# Substitutions in an antibody Fv against a PRC-barrel domain protein

The starting design was an antibody Fv modelled against the loops and strands of a PRC-barrel domain protein from Bacillaceae. All structures and effects described here were computed predictions, not measurements.

Target: MRTFSLLKGLPVYELKSGEKIGDIYDLNISSSGIVKGILIKNGDFFRKSYMIRIENITDFGLDGVMVQDKKVLEPINSPDYTLEHKQSLTGKMIMSNKGDKLGLLEDVYFLEEMGTIVGYELTDGFFSDITEGKRVVKTADPPAIGKDAIIVNVKTT

Starting design: VH: QVQLVQSGAEVKKPGSSVKVSCKASGGTSIVYSIHWVRQAPGQGLEWMGGIFIIFELPDYNQRFKGRVTITADESTSTAYMELSSLRSEDTAVYYCARSDKVGFQITIFDYWGQGTLVTVSS VL: DIVMTQTPLSLSVTPGQPASISCRSSQSLQLLTGEIILHWYLQKPGQSPQLLIYFASKRASGVPDRFSGSGSGTDFTLKISRVEAEDVGVYYCMQSRQRPPTFGQGTKLEIK

Binder residues carry H: (heavy chain) or L: (light chain), and target residues have no prefix. Numbering is sequential along each chain.

In CDR-H2, H:F55 lay against a largely nonpolar patch formed by M1, Y109, V118, G119, V136 and K138, flanked by H:F52, H:I54 and H:L57. Framework residue H:E74 formed a salt bridge with K138. CDR-H3 reached L6, Y109 and L62, while the light chain met the loop bearing L62 and D63, where L:R97 paired with the aspartate. Each step was compared with its parent, the best design up to that point.

## Step 1: H:F55M

H:F55M made the modelled interaction far weaker. The phenyl ring had spanned the patch around Y109, which a flexible methionine may cover poorly, but the variant could not be placed reliably.

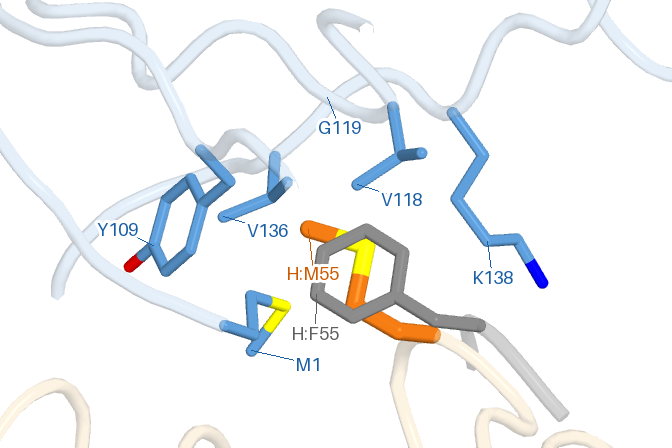
H:F55M beside M1, Y109, V118 and V136, with the old side chain gray, the new one orange and target residues blue. In every panel, a dashed line is a polar contact in that particular model; the text goes by what most predictions agree on, which may be fewer bonds.

## Step 2: L:L31H

With L:L31H, the predicted interaction weakened sharply. This CDR-L1 leucine had rested on L62 and D63. No dependable binding geometry emerged, so a mismatch between polar histidine and L62 remained an inference.

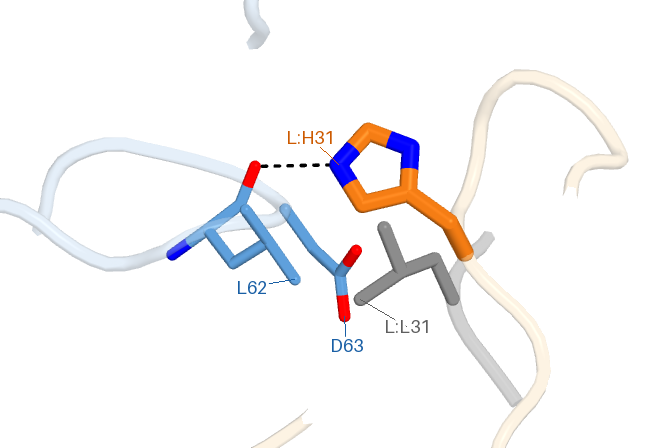
L:L31H with target residues L62 and D63.

## Step 3: H:G103T

H:G103T strengthened the modelled interaction and was carried forward. The CDR-H3 glycine had only grazed M1, whereas threonine hydrogen-bonded to R2 and lay against L6. Nearby, H:Q105 gained a hydrogen bond to the F60 backbone. The added side chain probably filled unused space and may have steadied the loop.

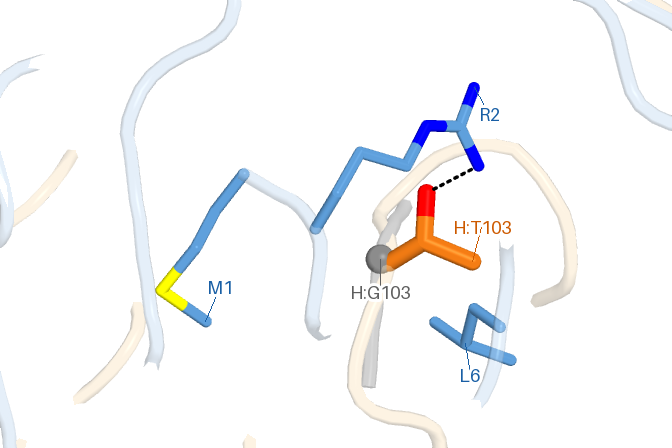
H:G103T with target residues M1, R2 and L6.

## Step 4: H:F55L/L:L32Y

The pair H:F55L/L:L32Y gave a much weaker predicted interaction. It removed the ring from the Y109 patch and replaced a CDR-L1 leucine that had touched Y13 and D63. The resulting complex was too uncertain to interpret, and neither substitution could be blamed alone.

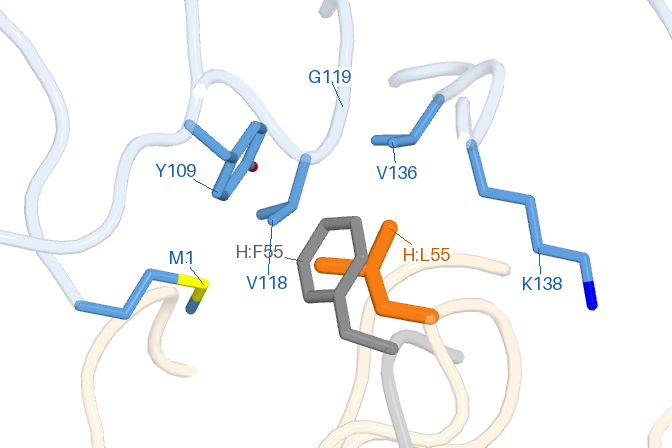
H:F55L with target residues M1, Y109, V118 and V136.

## Step 5: H:F55M

H:F55M, now in the parent containing H:T103, again weakened the modelled interaction greatly. Methionine still reached M1 and Y109 but lost V118, G119, V136 and K138. Elsewhere, H:T103 left L6 and the salt bridge from L:R97 to D63 broke. A new contact between H:I30 and K134 and a salt bridge from H:E56 to K138 apparently could not replace the ring's broad coverage.

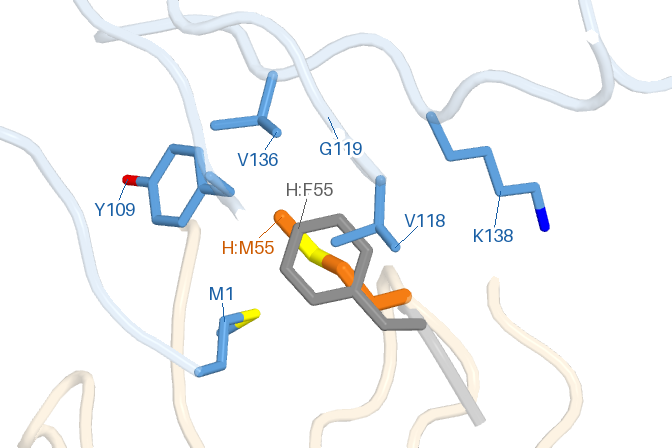
H:F55M with target residues M1, Y109, V118, G119, V136 and K138.

## Step 6: H:T103S/L:L32D

The predicted interaction became weaker with H:T103S/L:L32D. Serine scarcely reached R2 and L6, while aspartate lost leucine's Y13 contact and backbone hydrogen bond to D63, and put a negative charge beside that acidic residue. Lost packing and repulsion were both plausible causes.

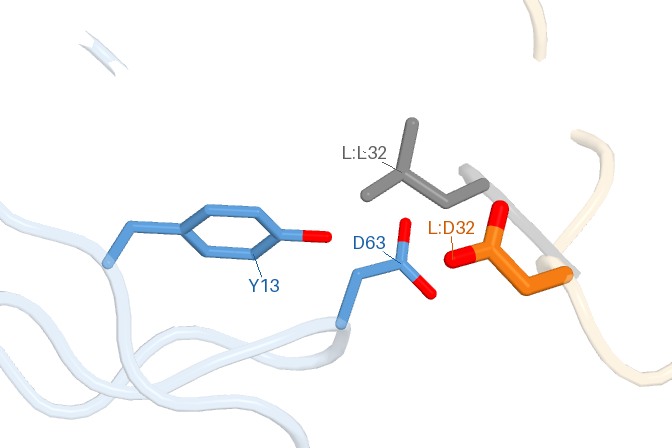
L:L32D with target residues Y13 and D63.

## Step 7: H:V31I

H:V31I, in CDR-H1, weakened the modelled interaction. Both valine and the larger isoleucine lay against Y109 and V136, so the contacts did not explain the loss.

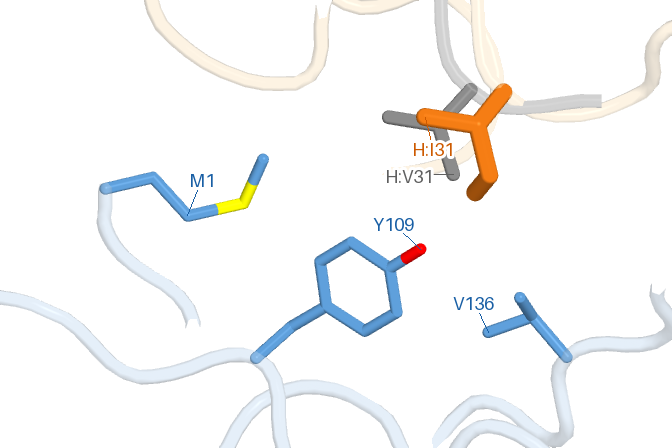
H:V31I with target residues M1, Y109 and V136.

## Step 8: H:T103V

H:T103V left the predicted interaction essentially unchanged, and the parent kept threonine. Valine gave up the hydrogen bond to R2 and the L6 contact, resting against R2 instead. Because the two residues have similar shapes, a β-branched side chain seemed to matter more than the hydroxyl.

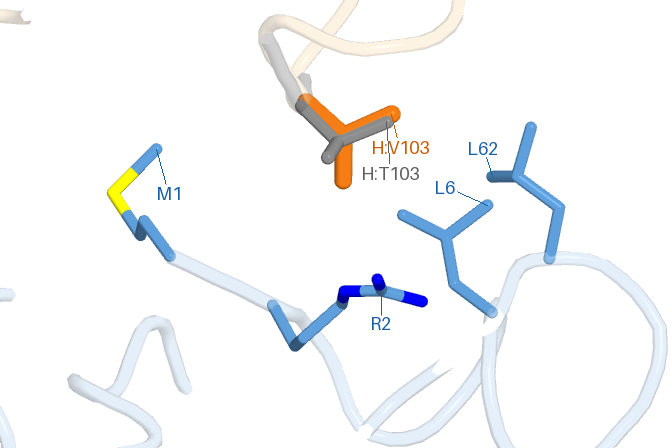
H:T103V with target residues M1, R2, L6 and L62.

## Step 9: H:F55Y

After H:F55Y, the modelled interaction was far weaker. Tyrosine kept the ring but added a hydroxyl, which may have lacked room or a polar partner in the Y109 patch. No trustworthy structure was available to confirm this.

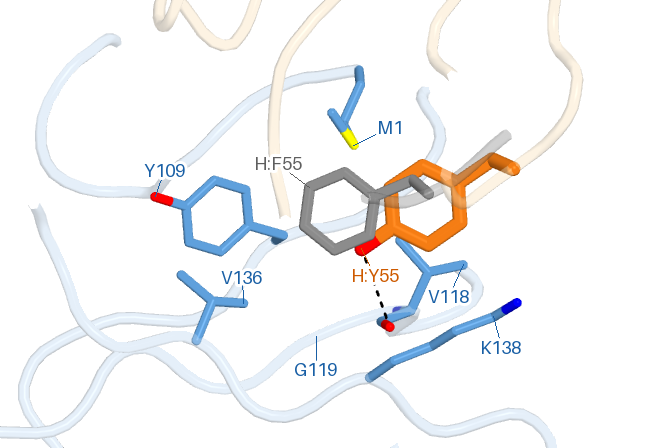
H:F55Y with target residues M1, Y109, V118 and G119.

## Step 10: H:F55N

H:F55N caused a large drop in predicted strength. The variant's placement was unresolved, but a small polar amide was presumably a poor replacement for phenylalanine's broad nonpolar face.

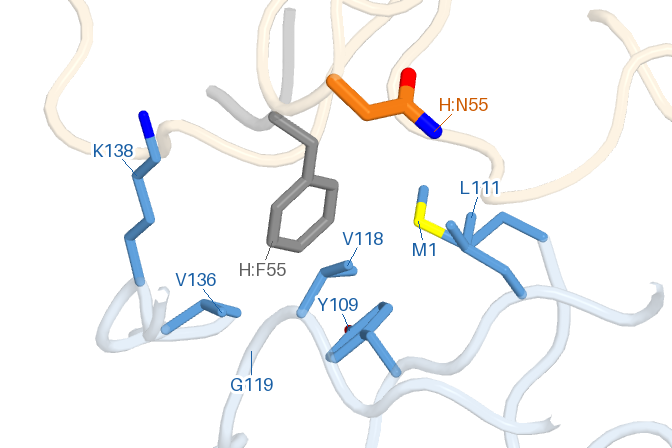
H:F55N with target residues M1, Y109, L111 and V118.

## Step 11: H:V102M/L:L32K

Together, H:V102M/L:L32K made the modelled interaction much weaker. In the parent, the CDR-H3 valine had sat against L6 and Y109, and the leucine against Y13 and D63. Although lysine could in principle pair with D63, no reliable arrangement emerged, and either longer side chain might have disturbed the fit.

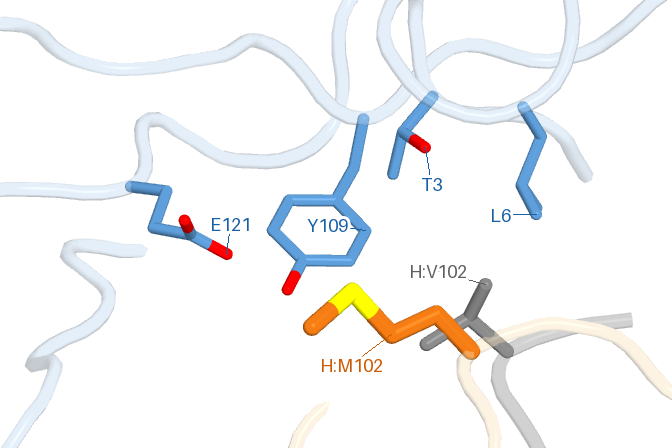
H:V102M with target residues T3, L6, Y109 and E121.

## Step 12: L:L31I

L:L31I made little difference to the predicted interaction and was not retained. Isoleucine met L62 and D63 as leucine had. Taken with the histidine result, this suggested a preference for an aliphatic side chain, with some freedom in its branching.

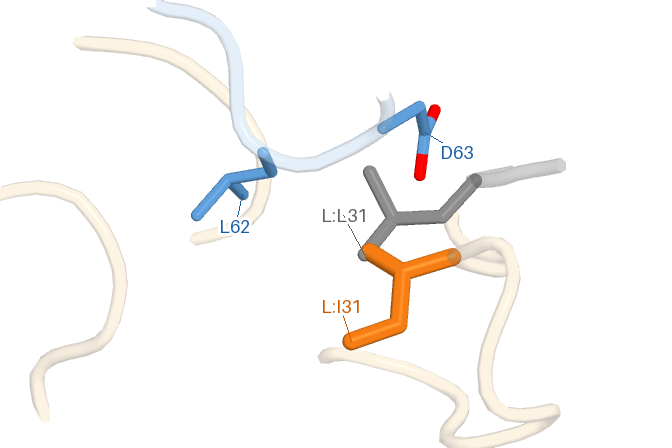
L:L31I with target residues L62 and D63.

## Step 13: H:I106G

With H:I106G, the modelled interaction grew stronger, and the variant became the parent. Glycine gave up most of isoleucine's contact with L62, but H:T103 gained a hydrogen bond to the M1 backbone. Less bulk or greater backbone freedom may have let CDR-H3 settle against the target's N-terminus.

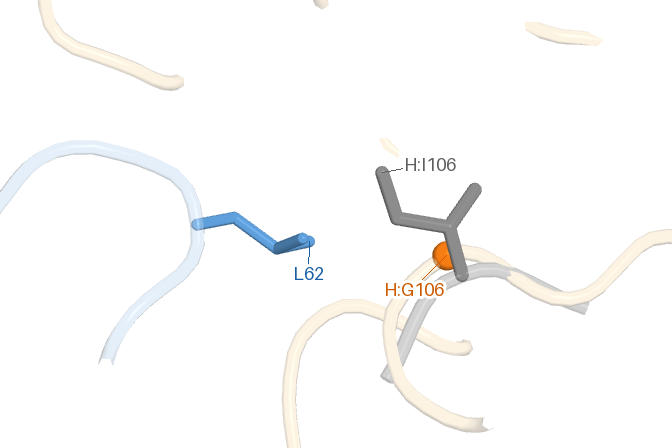
H:I106G with target residue L62.

## Step 14: H:I54F/L:L32T

H:I54F/L:L32T strengthened the predicted interaction, and both substitutions were kept. Phenylalanine preserved the V136 contact and the backbone hydrogen bond to K138, and added packing against that lysine. Threonine lost Y13 but supplemented the backbone hydrogen bond to D63 with one from its hydroxyl. Meanwhile, H:I30 and H:F55 lost contact with V136. Either substitution, or both, could have supplied the gain.

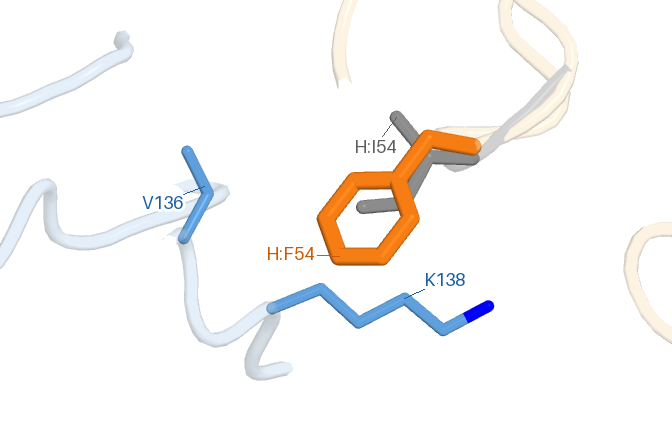
H:I54F with target residues V136 and K138.

## Final design: H:I54F/H:G103T/H:I106G/L:L32T

The best design of the series had a far stronger modelled interaction than the starting design, and its interface was predicted with confidence.

Final design: VH: QVQLVQSGAEVKKPGSSVKVSCKASGGTSIVYSIHWVRQAPGQGLEWMGGIFIFFELPDYNQRFKGRVTITADESTSTAYMELSSLRSEDTAVYYCARSDKVTFQGTIFDYWGQGTLVTVSS VL: DIVMTQTPLSLSVTPGQPASISCRSSQSLQLTTGEIILHWYLQKPGQSPQLLIYFASKRASGVPDRFSGSGSGTDFTLKISRVEAEDVGVYYCMQSRQRPPTFGQGTKLEIK

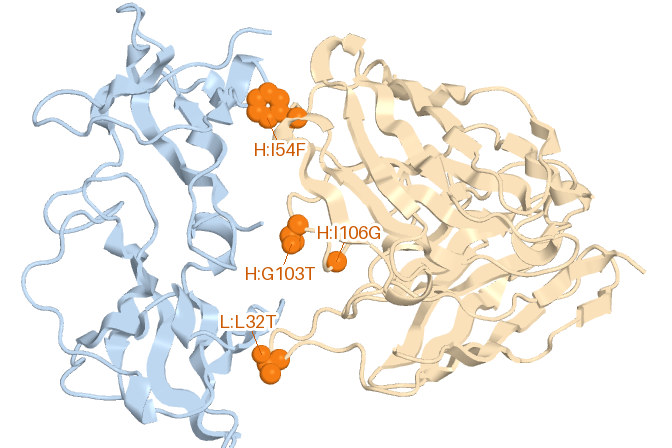
The final complex, with the target pale blue, the binder pale orange and side chains that differ from the start as orange spheres.

## What the predictions favored

The clearest preference was for phenylalanine at H:55, on the patch around Y109. Methionine, tyrosine and asparagine all fared far worse, as did leucine within a pair. Beside it, valine was preferred to isoleucine at H:31, and the best design retained valine at H:102. Elsewhere in CDR-H3, the predictions favored a small β-branched residue at H:103, near R2, and glycine over isoleucine at H:106.

At the loop bearing L62 and D63, they favored leucine or isoleucine over histidine at L:31. A neutral hydrogen-bond donor, threonine, at L:32 was favored jointly with phenylalanine at H:54. Charged residues and tyrosine at L:32 appeared best avoided, although they were tested only in pairs. The salt bridges from H:E74 to K138 and from L:R97 to D63 persisted in the final model, but their importance was not tested directly.